# Side-chain swaps in a minibinder against a YDG domain-containing protein

The target is a YDG domain-containing protein from Pseudomonadota. Its binding site is a surface of loops that mixes small hydrophobic side chains, exposed backbone and acidic residues. The binder is a helical protein of 76 residues. All structures are computed, and every binding effect is judged from these models rather than measured.

Target sequence: MSGYTLSGADAGNYVVTQPTGLSATINKANLTVSDIAALDKTYDATTAASLTGNAAVAALGSDNVSVAGTGVGSFASKDAGAGKAVTVTGYTLSGADAGNYVVLQPTGLSATINKVNLAVSGIAALDKTYDATT

Starting binder: SWYEALRLARKMKRAFEKGDKKEIERLKRKIERFIERNPHLVEINNILKSFPRYVKGGKKRKVEIVLKALKDLEPQ

Computed backbone of the complex, before any changes:
Amino acid sequence: MSGYTLSGADAGNYVVTQPTGLSATINKANLTVSDIAALDKTYDATTAASLTGNAAVAALGSDNVSVAGTGVGSFASKDAGAGKAVTVTGYTLSGADAGNYVVLQPTGLSATINKVNLAVSGIAALDKTYDATT
Amino acid sequence: SWYEALRLARKMKRAFEKGDKKEIERLKRKIERFIERNPHLVEINNILKSFPRYVKGGKKRKVEIVLKALKDLEPQ
């Protein structure tokens, strides 16, 4: 639906030019961020997960693409538990060729939230009180 | 100290490479005792806590990543 026509007495003096331009979509390639590991922690009432490693991507050919941004790791809940999934967000791409790629955050990370140890000291004080009743 | 933590981590990696499950369990206990004796070494301890899980899971690349993270904490 990009054609135009002319009508009337002056139509012979003009040429109708159809808009040219076929567009094709070049799909961006996916780049998954790798070389990141999640660290265990002791329960601290937060969902924050510490990440370590040097985040990397493997671009096609000699393309100029590197990892940018700061990775943020999160547990789904703060509760203590083994093998809890860690979700990563925040990594981006930089470089002259980065516009040809979609960054995918690393997946499959997990870590343990250990229970915190609480010391109980009041029991020793009660024992001394009972000894004083002899 | 960082030196004792690195020594434990390197022993754990060697036990992992040999598939020595009994040594892996023994070293896990030593790591736990190290953390109990050194509660102030928070960054080192977070890394050390993660070692046995990756070793028991057979995650070779993750073990390398975590060991490098510990090496990068070398004091000046």
């Amino acid at each position: 639906m990009s054609g135009y026509t002319l009508s009337g007495a002056d139509a012979g003096n003009y040429v109708v030019t159809q808009p040219t331009g076929l567009s094709a979509t070049i799909n961006k390639a996916n780049l998954t961020v790798s070389d990141i590991a999640a660290l265990d922690k002791t329960y601290d009432a937060t969902t924050a997960a510490s990440l370590t490693g040097n985040a990397a991507v493997a671009a096609l050919g000699s393309d100029n693409v590197s990892v940018a941004g700061t990775g943020v790791g999160s547990f789904a809940s703060k509760d203590a538990g083994a093998g809890k999934a860690v979700t990563v967000t925040g990594y981006t791409l930089s470089g002259a060729d980065a516009g040809n790629y979609v960054v995918l955050q690393p997946t499959g990370l997990s870590a343990t939230i250990n229970k915190v140890n609480l010391a109980v000291s009041g029991i020793a004080a009660l024992d001394k009180t009972y000894d004083a009743t002899t | 100290s960082w030196y004792e933590a690195l020594r434990l981590a390197r022993k754990m990696k060697r036990a992992f490479e040999k598939g020595d499950k009994k040594e892996i369990e023994r070293l896990k206990r030593k790591i736990e005792r190290f953390i109990e004796r050194n509660p102030h070494l928070v960054e080192i301890n977070n890394i050390l806590k993660s070692f046995p899980r990756y070793v028991k899971g057979g995650k070779k690349r993750k073990v390398e990543i975590v060991l490098k993270a510990l090496k990068d904490l070398e004091p000046q």

Binder helices 3 and 4 face the site. Each candidate is made from, and compared with, the current lead, which is initially the starting binder.

## Ser50→Thr/Arg61→Gln/Ile65→Val

In helix 3, Ser50 rests against target Leu39 and hydrogen-bonds to the backbone of target Asp40. In helix 4, Arg61 forms a salt bridge with target Asp35, and Ile65 lies against target Asp35 and Thr52.

The predicted verdict is detrimental. The candidate has no reliable pose. Glutamine gives up a charge, valine has less reach and threonine adds a branch, but their effects cannot be separated.

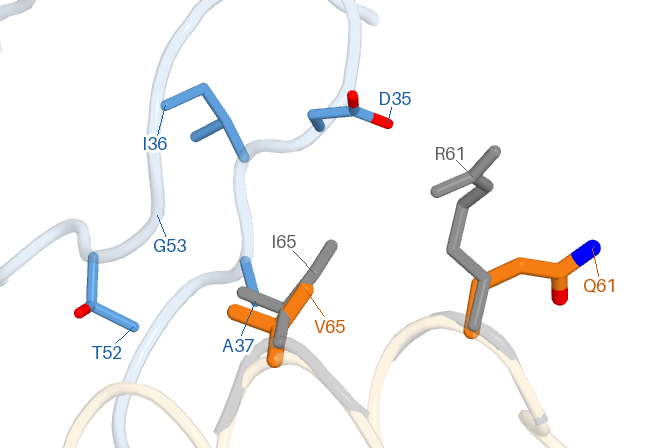
Ile65→Val and Arg61→Gln, overlaid on the earlier pose near target Asp35 and Thr52, with old side chains gray, new ones orange and target residues blue. Only one of the repeated predictions is pictured each time, with dashes for its possible hydrogen bonds; the text counts only contacts that most of the models share.

## Ser50→Thr/Arg53→His/Arg61→Gln

Ser50 and Arg61 start with the contacts above. Arg53, in helix 3, pairs with target Asp40, hydrogen-bonds to the target backbone at Ala38 and Ser110, and rests on target Ala111.

This candidate is expected to fall short of the current lead. Its placement is also uncertain. Histidine is shorter than arginine and mostly neutral, so both of the binder's salt bridges to the target are probably lost.

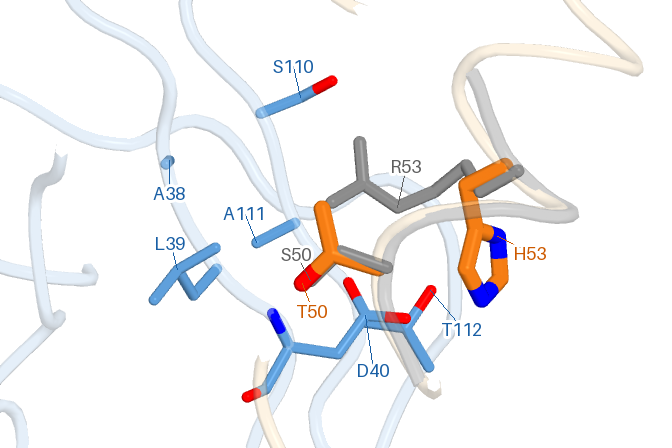
Arg53→His and Ser50→Thr, overlaid on the earlier pose near target Ala38, Leu39, Asp40 and Ser110.

## Lys62→Asp

Lys62, in helix 4, hydrogen-bonds to the backbone of target Ile36 and leans on target Ala37.

The swap hurts predicted binding. No dependable pose emerges. Aspartate likely cannot replace lysine's reach or its ability to donate a hydrogen bond.

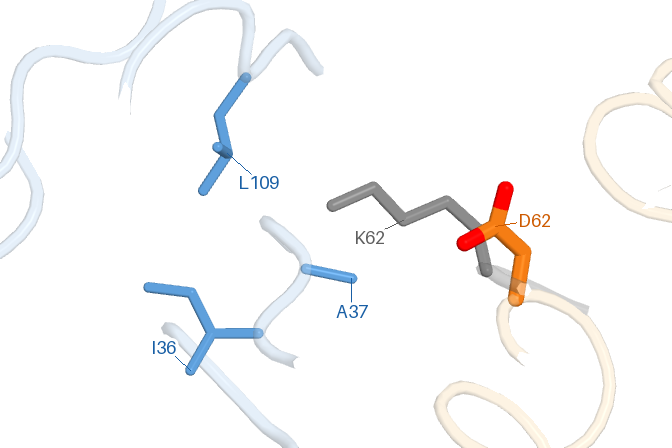
Lys62→Asp near target Ile36, Ala37 and Leu109.

## Asn46→Phe

Asn46, in helix 3, only grazes target Leu39 and Asp40.

With this swap, the target is expected to be held more weakly. The model cannot place the binder with confidence. A large aromatic ring may fit poorly at this partly polar edge.

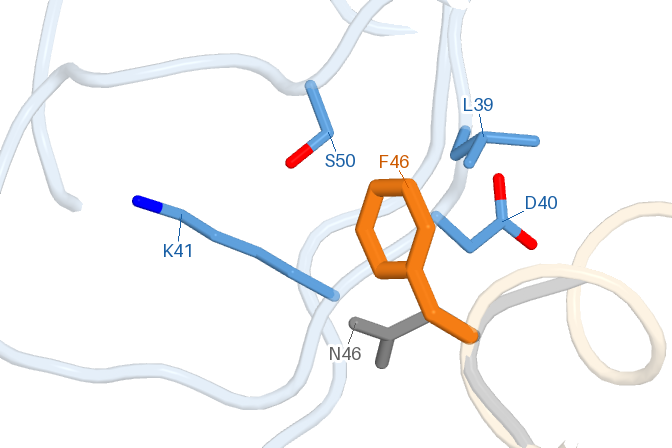
Asn46→Phe, overlaid on the earlier pose near target Leu39, Asp40 and Lys41.

## Asn46→Asp

The same asparagine, lightly touching target Leu39 and Asp40, becomes an acid of similar size.

The computed call is a gain, and the candidate becomes the current lead. Asp46 merely brushes target Leu39, so the contacts do not explain the improvement.

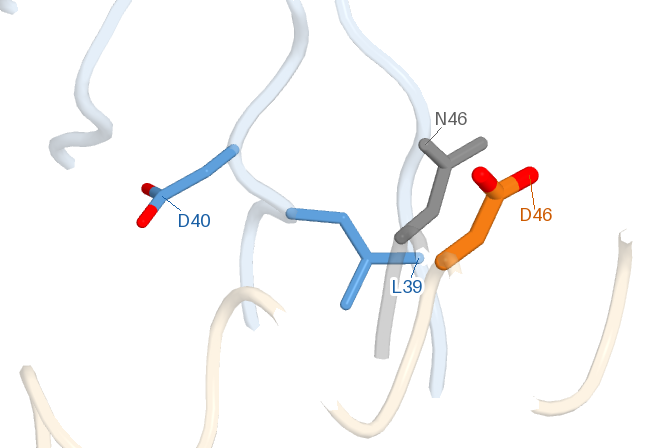
Asn46→Asp beside target Leu39 and Asp40.

## Lys49→Arg

Lys49, in helix 3, hydrogen-bonds to target Thr42 in the starting binder, but in the current lead it only skims target Asp40 and Thr42.

The predicted verdict is beneficial, and Arg49 is carried forward alongside Asp46. Arginine retains both light contacts and adds another with target Asn114. Its broader charged group may span this polar patch better.

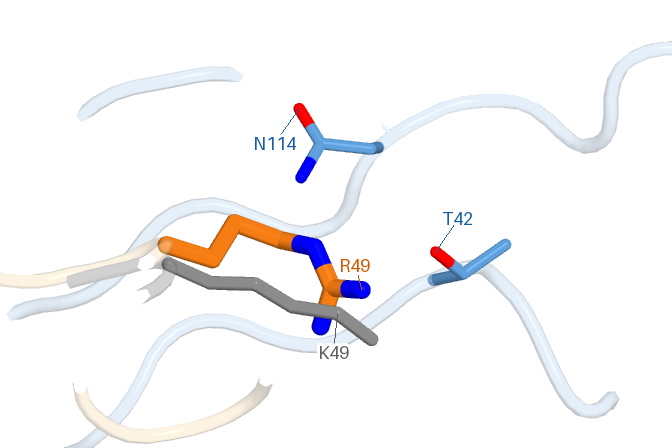
Lys49→Arg near target Thr42 and Asn114.

## Arg14→Lys/Asp46→Asn/Lys62→Asp

Arg14, in helix 1, makes no lasting target contact. Asp46 now grazes target Leu39 and Asp40, while Lys62 engages target Ile36 and Ala37.

This candidate is expected to fall far short of the current lead. Lys14 and Asp62 have no stable hold on the target, Asn46 just brushes target Asp40, and binder Arg53 stops packing against that aspartate. Lost contacts on both helices may contribute.

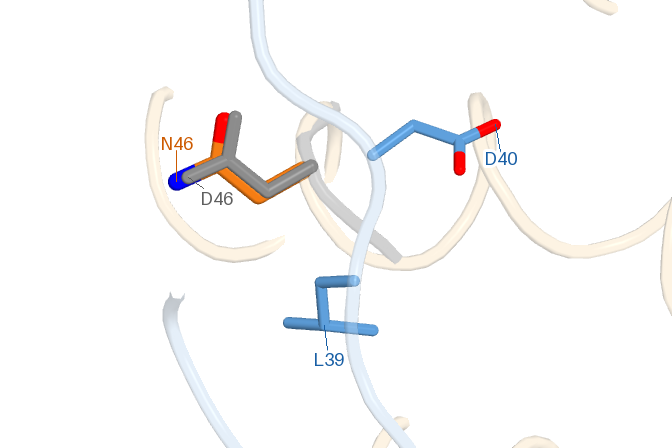
Asp46→Asn near target Leu39 and Asp40.

## Lys62→Asp

The swap is now made alone in the lead carrying Asp46 and Arg49, where Lys62 still meets target Ile36 and Ala37.

It hurts predicted binding. Asp62 forms no persistent target contact, suggesting that nothing in this background makes up for the lysine.

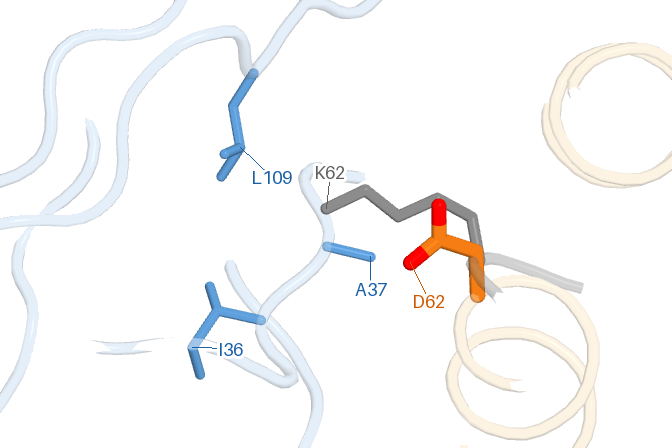
Lys62→Asp beside target Ile36, Ala37 and Leu109.

## Trp2→Phe

Trp2, in helix 1, has no regular contact with the target.

With this swap, the target is expected to be held about equally tightly, and the lead stands. Phe2 also stays clear, which probably explains why a smaller ring is tolerated.

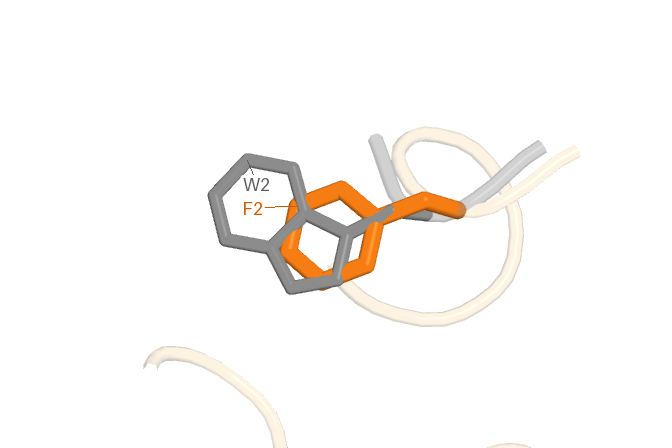
Trp2→Phe, with no target residue near enough to draw.

## Ser50→Asp

Ser50 sits against target Leu39 and bonds to the backbone of target Asp40.

The computed call is a large loss. No trustworthy pose is found. Aspartate likely removes a hydrogen-bond donor while forcing a negative charge between a leucine and another acid.

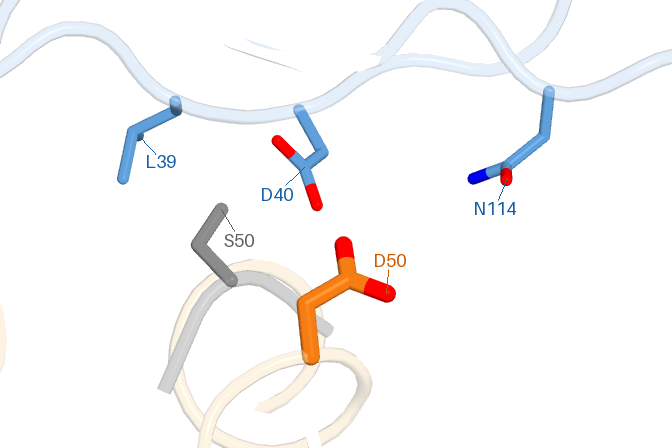
Ser50→Asp near target Leu39, Asp40 and Asn114.

## Ile47→Asn/Arg61→Lys/Lys62→His

Ile47, in helix 3, lightly touches target Leu39. Arg61 pairs with target Asp35, and Lys62 contacts target Ile36 and Ala37.

The predicted verdict is strongly detrimental. The binding mode is unresolved. Keeping a positive charge at position 61 is not enough in this combination, though any of the three swaps could be responsible.

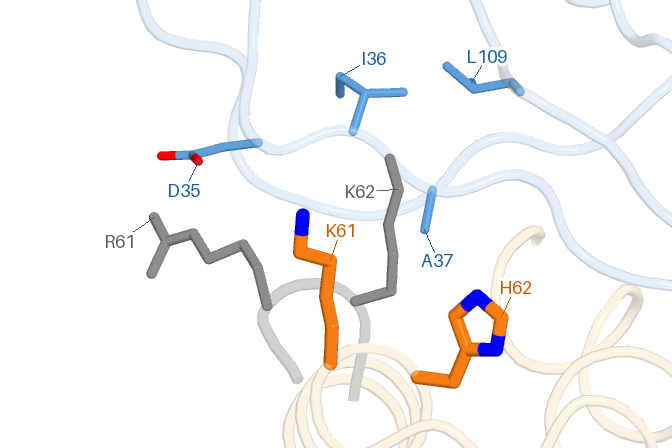
Lys62→His and Arg61→Lys, overlaid on the earlier pose near target Asp35, Ile36 and Ala37.

## Asp46→Asn/Pro52→Val/Lys62→Asp

Asp46 skims target Leu39 and Asp40, and Lys62 holds target Ile36 and Ala37. Pro52, in helix 3, has no sustained target contact.

This candidate is expected to surpass the current lead by a wide margin, and all three swaps are kept. Asn46 now packs against target Asp40 and Lys41 and hydrogen-bonds to target Thr42 and Asn114. Binder Arg49 settles against target Asn114, while binder Arg53 loses its packing on target Asp40 but retains the salt bridge. Neither Val52 nor Asp62 steadily touches the target.

The same swaps at 46 and 62 fare badly when combined with Arg14→Lys. One inference is that removing proline, which distorts helices, lets helix 3 present Asn46 better. Pro52→Val is never tested alone, so the credit belongs to the combination.

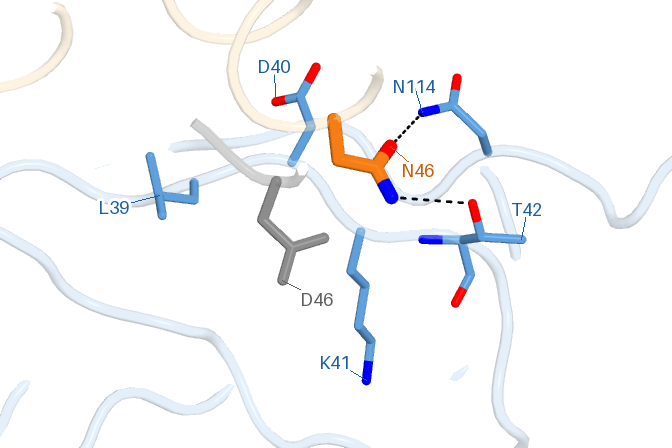
Asp46→Asn among target Asp40, Lys41, Thr42 and Asn114.

## Ala69→Thr

Ala69, in helix 4, rests on target Thr52.

The swap leaves predicted binding about unchanged and is not kept. Thr69 preserves the packing and adds a hydrogen bond to target Thr52, which may only offset the cost of shedding water.

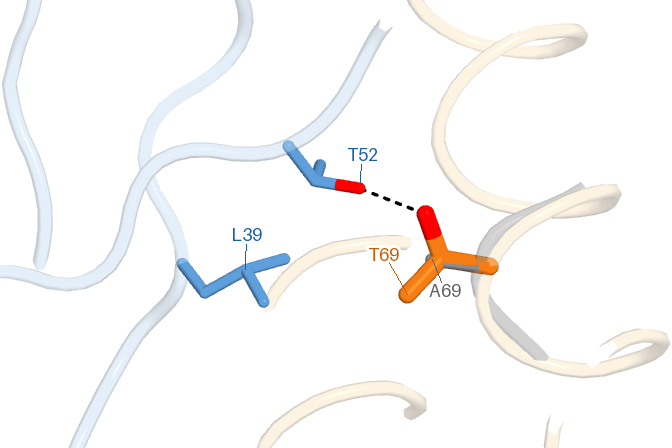
Ala69→Thr near target Leu39 and Thr52.

## Phe16→Trp/Ile65→Ala/Ala69→Gln

Phe16, in helix 1, makes no consistent target contact. Ile65 and Ala69 both lie against target Thr52, and Ile65 also meets target Asp35.

With these swaps, the target is expected to be held far more weakly. The pose is undetermined. Alanine may leave a gap, glutamine may crowd the contact, and tryptophan could disturb the binder's fold.

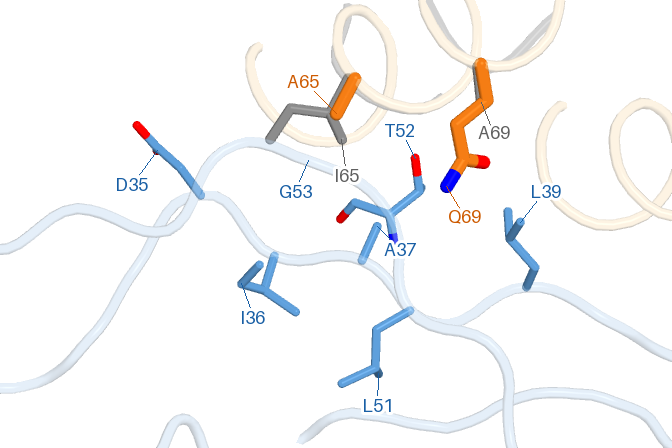
Ile65→Ala and Ala69→Gln, overlaid on the earlier pose near target Asp35, Leu39 and Thr52.

## Lys13→Met

Lys13, in helix 1, does not steadily engage the target.

The computed call is essentially no change, and the lead stands. Met13 is also outside the interface, where the lost charge appears to matter little.

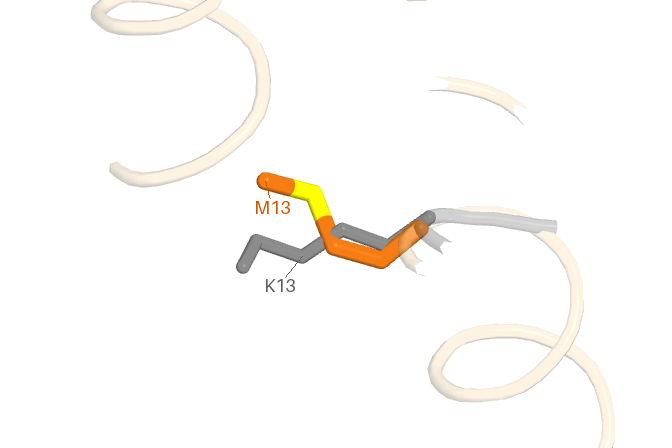
Lys13→Met, with no target residue close enough to show.

## Ile65→Asn

Ile65 provides a hydrophobic surface against target Asp35 and Thr52.

The predicted verdict is detrimental. Asn65 hydrogen-bonds to the backbone of target Asp35, forms a backbone hydrogen bond with target Thr52, and packs against target Thr52 and Gly53. Binder Val66 also gains contact with target Leu39. These additions apparently do not repay the loss of isoleucine's nonpolar bulk.

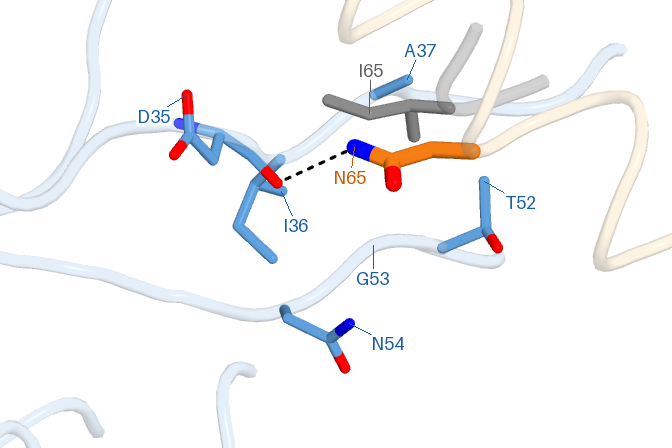
Ile65→Asn near target Asp35, Thr52 and Gly53.

## The final design

The best design overall is the Asp46→Asn/Pro52→Val/Lys62→Asp candidate. Because position 46 returns to asparagine, it differs from the start only by Lys49→Arg/Pro52→Val/Lys62→Asp. It is predicted to bind far better than the starting binder, with a confidently modelled interface.

Final binder: SWYEALRLARKMKRAFEKGDKKEIERLKRKIERFIERNPHLVEINNILRSFVRYVKGGKKRDVEIVLKALKDLEPQ

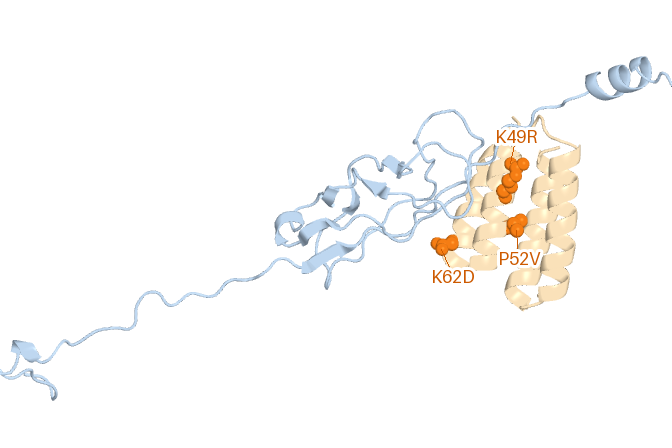
The final complex, with the target pale blue, the binder pale orange and the side chains that differ from the start as orange spheres.

## What the target wants from a binder

In helix 3, the predictions favor a small polar side chain at 46, with asparagine bonding to target Thr42 and Asn114 in the Val52 design, and arginine at 49 beside target Asn114. Binder Ser50, Arg53 and Tyr54 hydrogen-bond to the target backbone at Ala38 and Asp40, and Arg53 also pairs with the Asp40 side chain. Tyr54 is never varied, and Arg53 is varied only in combination.

In helix 4, the favored arrangement is arginine at 61 opposite target Asp35, with hydrophobic isoleucine at 65 and a small residue at 69 against target Thr52. Single swaps at binder positions 2 and 13 make little predicted difference.

The predictions argue against phenylalanine at 46, aspartate at 50 and asparagine at 65. They also disfavor Lys62→Asp alone, which appears in an improved design only together with Asp46→Asn/Pro52→Val. An added hydrogen bond is not by itself enough to improve computed binding at this site.